A binder of this nuclear transport factor 2 family protein from Gammaproteobacteria faces a mixed chemical problem. The site combines aromatic and aliphatic side chains with acidic and basic ones, so an antibody Fv has to cover nonpolar surface without stranding a charge. The structures here are computed, and every reported effect rests on a model's assessment of the interface, not on a measurement.

Target sequence: MNDSKKLEHFLHVQVEHWNKGDKEGFLGCYRDIAENGLDIEYVGYPKADPWVTLNAMWDQEREKIRIDILAAIVSGNEAACHHRNNRTTGEPATHTIELYKFENGHLSARYFIGR

Starting Fv: VH: QVQLQQSGADLVRPGASVKLSCTASGFLFFLFSIHWVKQRPEQGLEWIGRIYELFQDIKYAPKFQDKATLTADTSSNTAYLQLSSLTSEDTAVYYCGRVNSKSSWGQGTTLTVSS VL: DIVMTQSQKLMSTSVGDRVSITCKASQIVSYRVAWYQQKPGQSPKPLIYLASKRQTGVPDRFTGSGSGTDFTLTINNVQSDDLADYFCLQDSLSSDTFGAGTKLELK

In silico complex, binder last:
Amino acid sequence: MNDSKKLEHFLHVQVEHWNKGDKEGFLGCYRDIAENGLDIEYVGYPKADPWVTLNAMWDQEREKIRIDILAAIVSGNEAACHHRNNRTTGEPATHTIELYKFENGHLSARYFIGR
Amino acid sequence: QVQLQQSGADLVRPGASVKLSCTASGFLFFLFSIHWVKQRPEQGLEWIGRIYELFQDIKYAPKFQDKATLTADTSSNTAYLQLSSLTSEDTAVYYCGRVNSKSSWGQGTTLTVSS
Amino acid sequence: DIVMTQSQKLMSTSVGDRVSITCKASQIVSYRVAWYQQKPGQSPKPLIYLASKRQTGVPDRFTGSGSGTDFTLTINNVQSDDLADYFCLQDSLSSDTFGAGTKLELK
């Protein structure tokens, strides 16, 4: 599977695992694509260990949020996604823009959180 | 080692305001919800509110909605609790804490409101 | 807001006993309940999270159980070091609330 196809597969499957509450499947998507490394940045905040970041997000937000992918555009080894984060408590949805670069088994993600 | 270090004891007059601090070490606090709790002498624990800086998610218990203001400073890894219009009812120990699988609580700050 | 009720404010016990401390939520909180131990002059010490999972370093004699609205902290083979106040906390999706606490003391 080429990098573009791997990236497109990852973008959808990781959300499927999130929505169905499968933590090991969710983390597994990141492990499988990021064979040679993973970087996650929330824009405006320091980079942290990506696995600490993913676990923190799961543990604190998974039950609060169901994700709709409103757009996902893959171009070569890069992608941009627009997520609507629906609140299970009935609060207004929040939005994120996610930028991905995938090259030589390394995944870099940059997340913009809508306010 | 995950730690939360709180500011020292304070003695203030009624009607004043005070700002209590809670500095994290061993983790980047913006990735986690930081909770504030009040405990009056020989009484139980009262939840004041939480701040989850990454998502700018601030919640207050109804009792504290007009008393407390939660803020944070990512550059100093510090959360703050500001208490306004102090009365003798605000005399208590105040704890900050990180909840969930790696819970950790600060040592507490004793606030005394006295004429 | 969800009210957490610890109906027993004070419980007397003896070293070696088995003690059950209860906490009832005013509405369903699923498994999002934690238990804390507090000794005089000390900060709360976390014991249990997600109703039944022990925090690192907490002895096996502390067990948590329950789901939905009814939760129990069980202390087997009570030691003198276990004499303290115990609080439940609901860690819900919107806000947190504590129970009023249960003091465990020697007979």

Numbering runs sequentially along each chain. Binder residues are marked VH or VL, and unmarked residues belong to the target. Each candidate is built on and compared with the reference, the best design so far, which is initially the starting Fv.

## Candidate 1

Q: VH Phe30, in CDR-H1, rests on target Tyr45 and Pro46, while VL Tyr31, in CDR-L1, has no steady contact. If we make VH Phe30Leu + VL Tyr31Arg, do we lose affinity?

A: Yes, predicted affinity falls sharply. VH Leu30 reaches only Tyr45, and VL Arg31 finds no partner. Losing a ring against Tyr45 may hurt, as may adding positive charge beside VL Arg32, which now lies near Lys64.

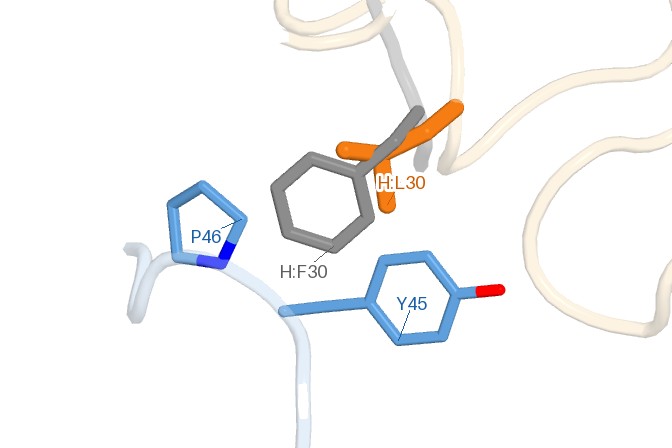
VH Phe30Leu by target Tyr45 and Pro46, with old side chains gray, new ones orange and target residues blue in all close-ups. In every panel, a dashed line is a polar contact in that particular model; a bond that most other predictions lack is treated as absent in the text.

## Candidate 2

Q: Starting from the same two residues and contacts, is VH Phe30Tyr + VL Tyr31Trp affinity-enhancing, affinity-reducing or neutral?

A: Neutral, by prediction, so the reference stays. VH Tyr30 keeps both contacts and hydrogen-bonds to the Pro46 backbone, and VL Trp31 bonds to Glu63, but VH Tyr52 loses its bond to Gln60. Both positions appear to tolerate other aromatics.

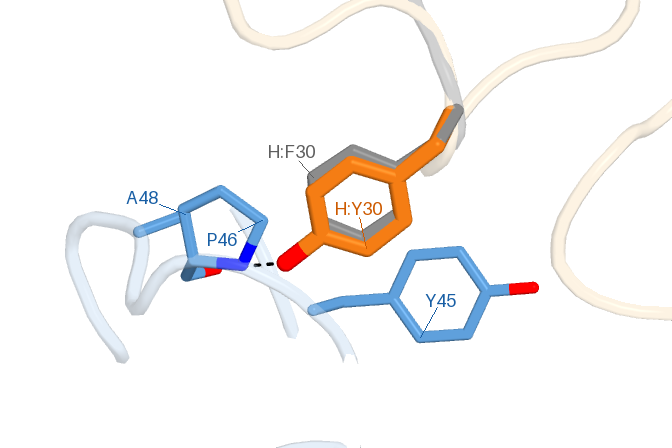
VH Phe30Tyr with target Tyr45, Pro46 and Ala48.

## Candidate 3

Q: VH Leu54, in CDR-H2, lies against Tyr42, Tyr45 and Ile113, with a backbone hydrogen bond to Arg115. VL Arg32, in CDR-L1, forms a salt bridge with Glu63. Does VH Leu54Ile + VL Arg32Lys make a weaker binder?

A: Yes, a much weaker one in the model. VH Ile54 loses Ile113 and Arg115, and VL Lys32 touches Glu63 without bridging to it. Branching nearer the backbone may suit this nonpolar patch poorly, though either substitution could be responsible.

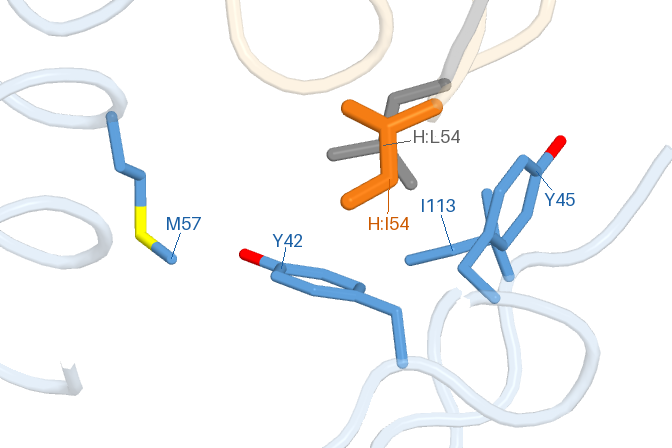
VH Leu54Ile among target Tyr42, Tyr45, Met57 and Ile113.

## Candidate 4

Q: VH Ser33, in CDR-H1, makes a backbone hydrogen bond to Gln60. VL Leu93, in CDR-L3, contacts Glu63, Lys64 and Thr89. If VH Ser33Asp + VL Leu93Ser were the only difference, would binding remain the same?

A: No, it is expected to decrease. VH Asp33 gains a salt bridge to Lys64, but VL Ser93 only grazes Thr89, and VH residues 31, 33 and 52 lose their bonds to Gln60. The bridge apparently cannot repay those losses.

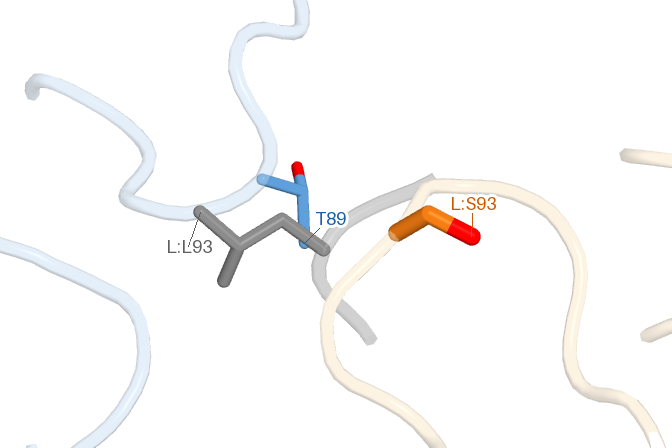
VL Leu93Ser near target Thr89, with the old binder overlaid on the new pose.

## Candidate 5

Q: VH Leu31, in CDR-H1, bonds to Gln60 through its backbone, and VL Arg32 pairs with Glu63. Does VH Leu31Phe + VL Arg32His cost affinity?

A: Yes, the computed loss is large. VH Phe31 gives up that bond and settles against Tyr42, Ala48 and Thr53, while VL His32 hardly reaches Glu63. The bulkier VH residue may displace its loop, and the light chain's hold on Glu63 also loosens.

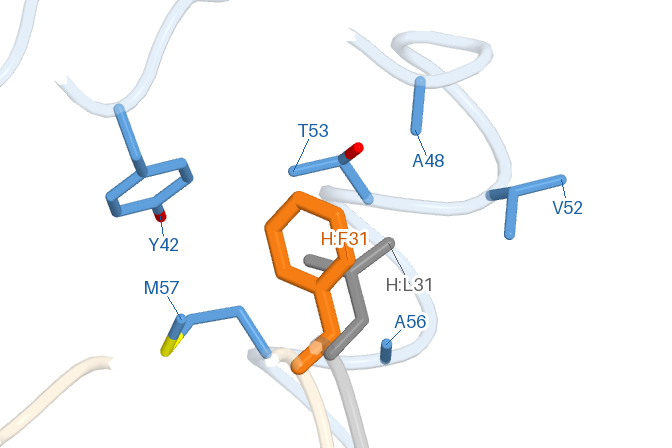
VH Leu31Phe with target Tyr42, Ala48, Val52, Thr53, Ala56 and Met57.

## Candidate 6

Q: VH Tyr52, in CDR-H2, lies over Gln60 and Glu61 and hydrogen-bonds to Gln60, as does the VH Ser33 backbone. How should we classify VH Ser33Leu + VH Tyr52Val?

A: As strongly affinity-reducing, in the prediction. VH Leu33 keeps the backbone bond, but VH Val52 scarcely meets Gln60 or Glu61. Valine is probably too short, and it offers these polar residues no bonding group.

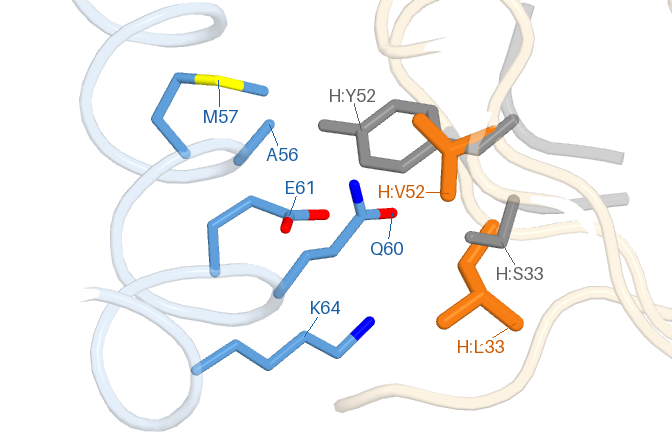
VH Tyr52Val and VH Ser33Leu near target Ala56, Met57, Gln60, Glu61 and Lys64.

## Candidate 7

Q: In CDR-H1, VH Phe30 covers Tyr45 and Pro46, and VH Phe32 covers Ala56 and Gln60. Does VH Phe30Tyr + VH Phe32Met weaken binding?

A: Yes, modelled binding is weaker. VH Tyr30 again bonds to the Pro46 backbone, while VH Met32 loses Ala56 and only brushes Gln60. Since VH Tyr30 is tolerated in candidate 2, methionine is the likelier cause, perhaps covering the helix less well than a flat ring.

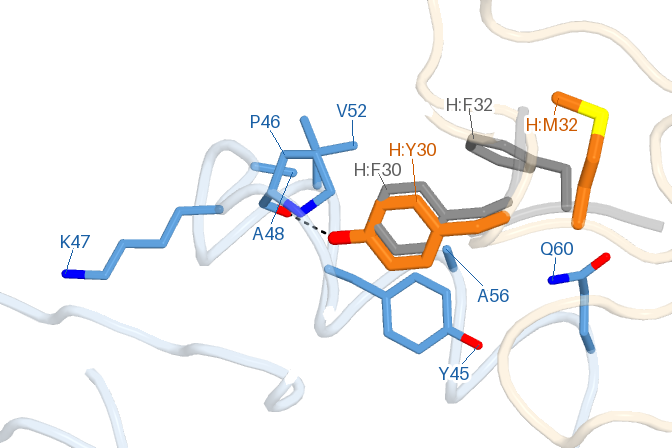
VH Phe30Tyr and VH Phe32Met with target Tyr45, Pro46, Ala56, Gln60 and nearby residues.

## Candidate 8

Q: VH Arg50, in CDR-H2, sits near the like-charged Lys64, and VH Tyr52 engages Gln60 and Glu61. With VH Arg50Asn + VH Tyr52Glu, would binding remain the same?

A: Yes, it is predicted to stay about the same, and the reference stands. VH Asn50 has no steady contact, and VH Glu52 bridges to Lys64 but lies close to Glu61. Better charge matching at Lys64 may offset the lost ring and the new repulsion.

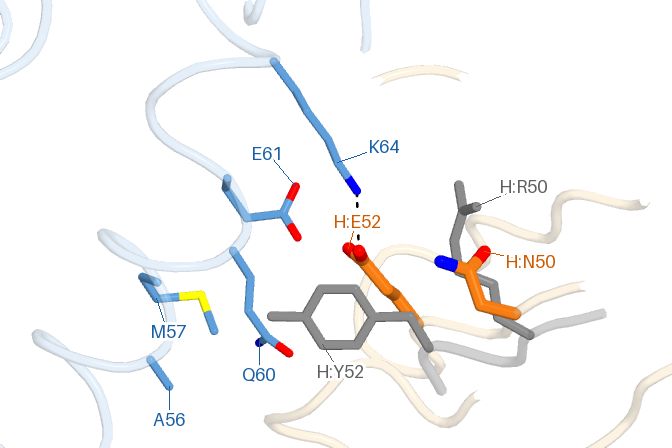
VH Tyr52Glu and VH Arg50Asn near target Ala56, Met57, Gln60, Glu61 and Lys64.

## Candidate 9

Q: The VH Leu31 backbone bonds to Gln60, and VL Leu93 touches Glu63, Lys64 and Thr89. If we make VH Leu31Val + VL Leu93Phe, do we lose affinity?

A: Yes, predicted affinity drops steeply. The pose shifts: VH Val31 meets Ala56 and Met57, VL Phe93 retains only slight contact with Thr89, and the hydrogen bonds to Gln60 disappear. Leucine's shape may help seat the Fv at one or both positions.

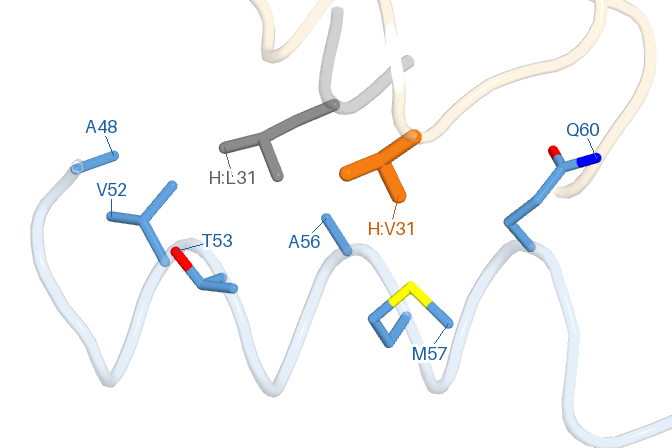
VH Leu31Val with target Ala48, Val52, Thr53, Ala56, Met57 and Gln60.

## Candidate 10

Q: VH Leu54 contacts Tyr42, Tyr45, Ile113 and Arg115, while VL Leu93 contacts Glu63, Lys64 and Thr89. Which class fits VH Leu54Ala + VL Leu93Gly?

A: Affinity-reducing, by a wide computed margin. The model cannot place this Fv with confidence, so no new contacts can be described. Trimming both leucines plausibly removes too much nonpolar surface.

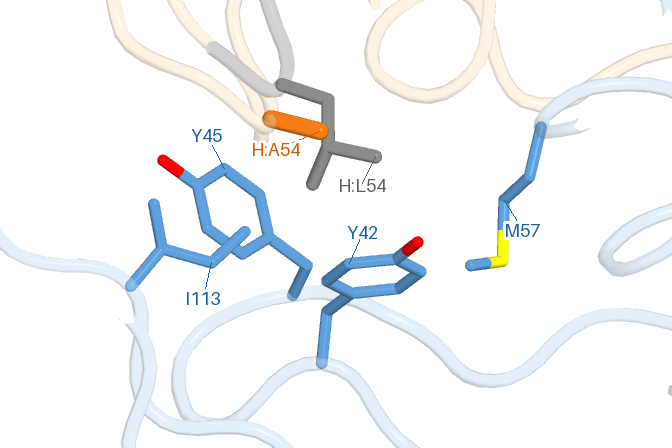
VH Leu54Ala with target Tyr42, Tyr45, Met57 and Ile113.

## Candidate 11

Q: VH Phe32 rests on Ala56 and Gln60, and VH Phe55, in CDR-H2, on Met57, Glu61 and Ile113. Does VH Phe32Tyr + VH Phe55Arg make a weaker binder?

A: No, a stronger one by prediction, and it becomes the reference. VH Tyr32 keeps the old contacts. VH Arg55 forms a salt bridge with Glu61, hydrogen-bonds to Thr96 and still touches Ile113. Nearby, VH Tyr52 switches its bond from Gln60 to Glu61, and VH Ser101 bonds to Asp59. Arginine probably suits a spot that is both acidic and partly nonpolar, though its effect is not isolated.

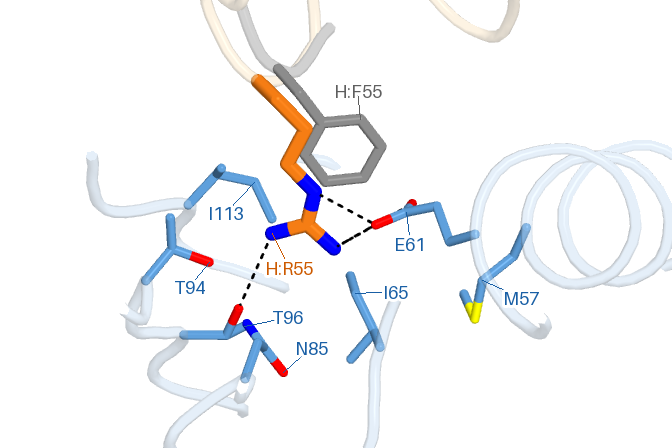
VH Phe55Arg with target Met57, Glu61, Thr94, Thr96, Ile113 and nearby residues.

## Candidate 12

Q: VH Phe30 lies on Tyr45 and Pro46. In this reference, VL Arg32 touches Glu63 and sits near the like-charged Lys64. Would VH Phe30His + VL Arg32Phe leave binding the same?

A: No, it is expected to increase, making this the new reference. VH His30 keeps only Tyr45, and VL Phe32 lies against both Glu63 and Lys64. VH Leu28 also gains Val52 and Thr53, and VH Tyr32 bonds to Asp59. A broad uncharged ring may cover the adjacent opposite charges without repelling either.

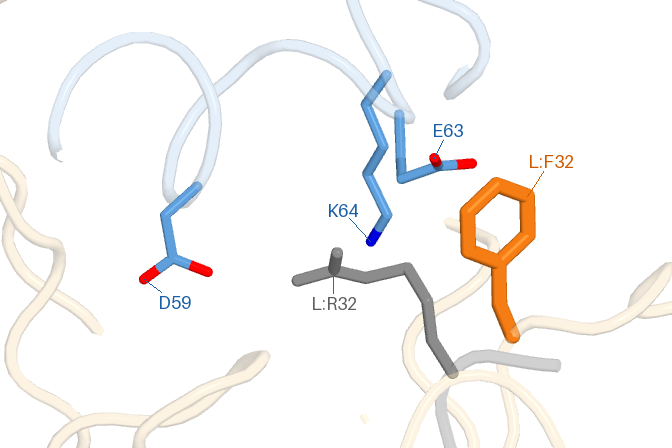
VL Arg32Phe beside target Asp59, Glu63 and Lys64.

## Candidate 13

Q: VH Lys102, in CDR-H3, just grazes Asp59, and VL Tyr31 now hydrogen-bonds to Glu63. Do we lose affinity with VH Lys102Asp + VL Tyr31His?

A: No, predicted affinity is kept, though the reference is not replaced. VL His31 preserves the Glu63 bond, and VH Asp102 remains at the fringe of Asp59, probably too peripheral for the charge reversal to matter.

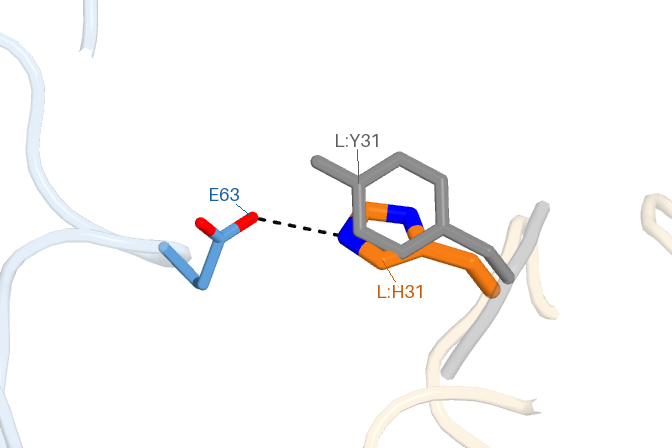
VL Tyr31His beside target Glu63.

## Candidate 14

Q: VH Leu28, in CDR-H1, contacts Ala48, Val52 and Thr53. VH Asp57, in CDR-H2, bridges to Arg87 while lying near Glu91. Is VH Leu28Val + VH Asp57Gly enhancing, reducing or neutral?

A: Affinity-reducing, according to the model. VH Val28 reaches only Ala48, VH Gly57 cannot make the salt bridge, and VH Tyr32 loses Asp59. Either the shorter reach or the missing charge could explain the decline.

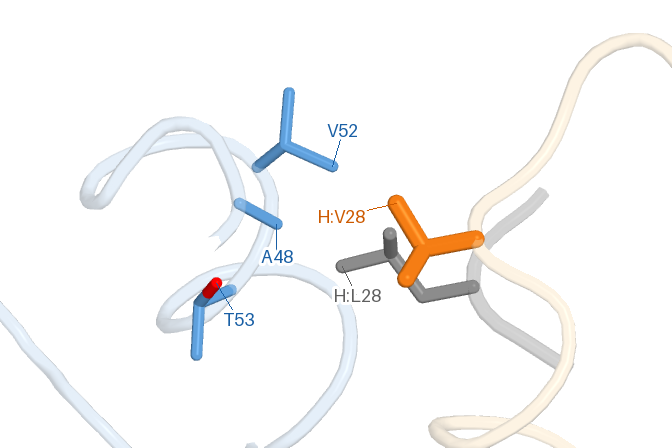
VH Leu28Val with target Ala48, Val52 and Thr53.

## Candidate 15

Q: VH Ser33 bonds to Gln60 through backbone and side chain, and VH Tyr52 covers Gln60 and Glu61, bonding to the latter. Does VH Ser33Thr + VH Tyr52Ile weaken the binder?

A: Yes, it is predicted to be far weaker. VH Thr33 retains the Gln60 bonds, but VH Ile52 has no steady contact, and VH Leu28 loses Val52 and Thr53. As with valine, a purely aliphatic residue seems ill suited to VH position 52.

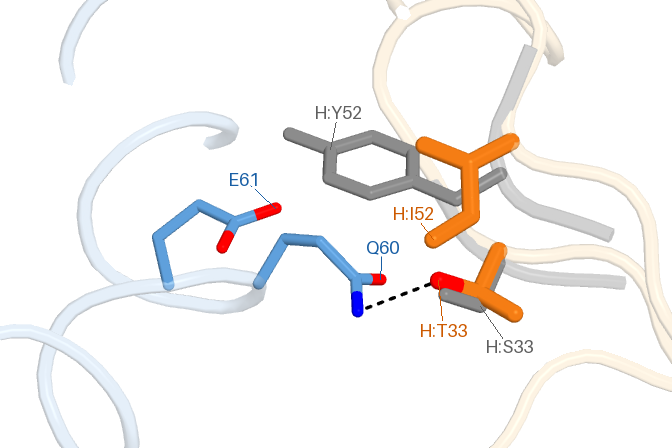
VH Ser33Thr and VH Tyr52Ile beside target Gln60 and Glu61.

## Candidate 16

Q: VH His30 touches Tyr45, and VH Ser33 bonds to Gln60. If VH His30Phe + VH Ser33Asp were the only difference, would binding remain the same?

A: Yes, computed binding is about level, so the reference stays. Both new residues keep the old contacts. Restoring phenylalanine without apparent cost hints that VL Phe32 matters more in candidate 12. Likewise, tolerance of VH Asp33 points toward VL Ser93 in candidate 4, although the backgrounds differ.

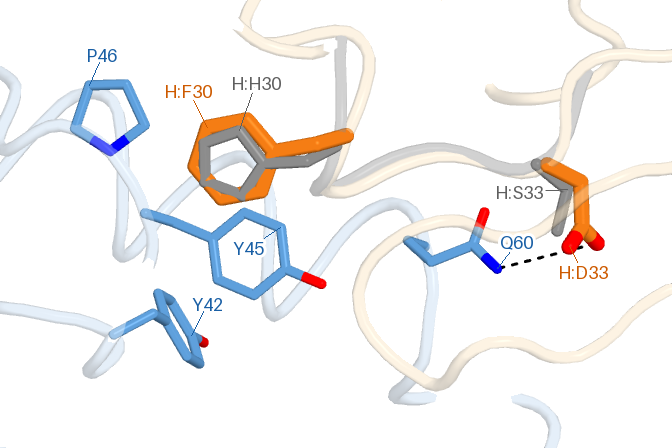
VH His30Phe and VH Ser33Asp with target Tyr42, Tyr45, Pro46 and Gln60.

## Candidate 17

Q: In CDR-L1, VL Ser30 has no steady contact, and VL Tyr31 bonds to Glu63. If we make VL Ser30Lys + VL Tyr31His, do we lose affinity?

A: No, we gain predicted affinity, and this becomes the reference. VL His31 keeps the bond, VL Lys30 only skims Thr88, and VH Leu31 and VH Leu54 gain contact with Met57. Candidate 13, neutral with the same histidine, hints at a role for the lysine, but its contacts do not explain the gain.

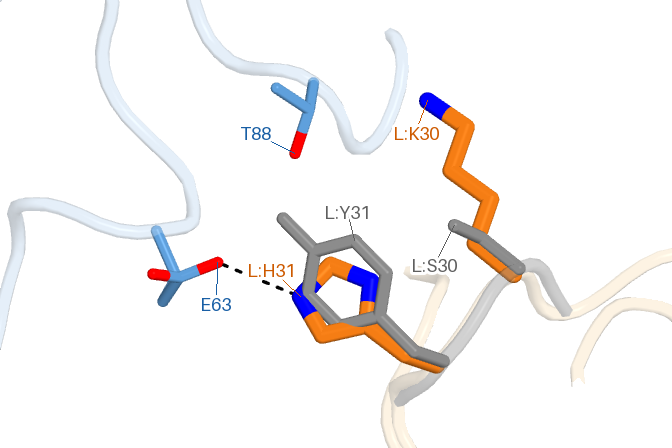
VL Tyr31His and VL Ser30Lys with target Glu63 and Thr88.

## What the target wants

The best design is candidate 17, which carries VH Phe30His + VH Phe32Tyr + VH Phe55Arg + VL Ser30Lys + VL Tyr31His + VL Arg32Phe. It has a confidently modelled interface and is predicted to bind far better than the starting Fv.

Final Fv: VH: QVQLQQSGADLVRPGASVKLSCTASGFLFHLYSIHWVKQRPEQGLEWIGRIYELRQDIKYAPKFQDKATLTADTSSNTAYLQLSSLTSEDTAVYYCGRVNSKSSWGQGTTLTVSS VL: DIVMTQSQKLMSTSVGDRVSITCKASQIVKHFVAWYQQKPGQSPKPLIYLASKRQTGVPDRFTGSGSGTDFTLTINNVQSDDLADYFCLQDSLSSDTFGAGTKLELK

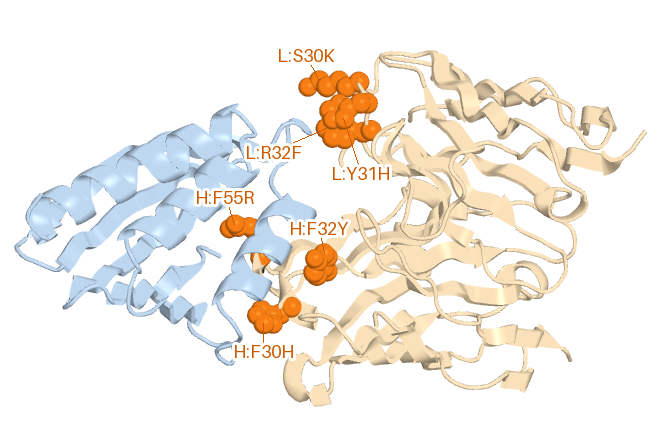
The final complex, with the target pale blue, the binder pale orange and side chains that differ from the start as orange spheres.

Because substitutions come in pairs, preferences at single positions remain inferences. On the nonpolar side, the predictions favor leucines at VH 28, 31 and 54, covering Tyr42, Val52, Met57 and Ile113. They also favor rings at VH 30 against Tyr45 and at VH 32 against Ala56 and Gln60.

On the polar side, they favor VH Arg55 and VH Tyr52 at Glu61, VH Asp57 at Arg87, and a Gln60 hydrogen bond from VH 33, where the side chain can vary. CDR-H3 adds a salt bridge and hydrogen bonds to Asp59. The light chain fares best with a hydrogen-bonding ring at VL 31 and phenylalanine at VL 32, facing Glu63 and Lys64, with VL Leu93 retained.

The predictions argue against shortening or reshaping those leucines, placing valine or isoleucine at VH 52, or giving up the rings at VH 30 and 32. They also caution against counting on an added salt bridge when existing contacts are lost to make it.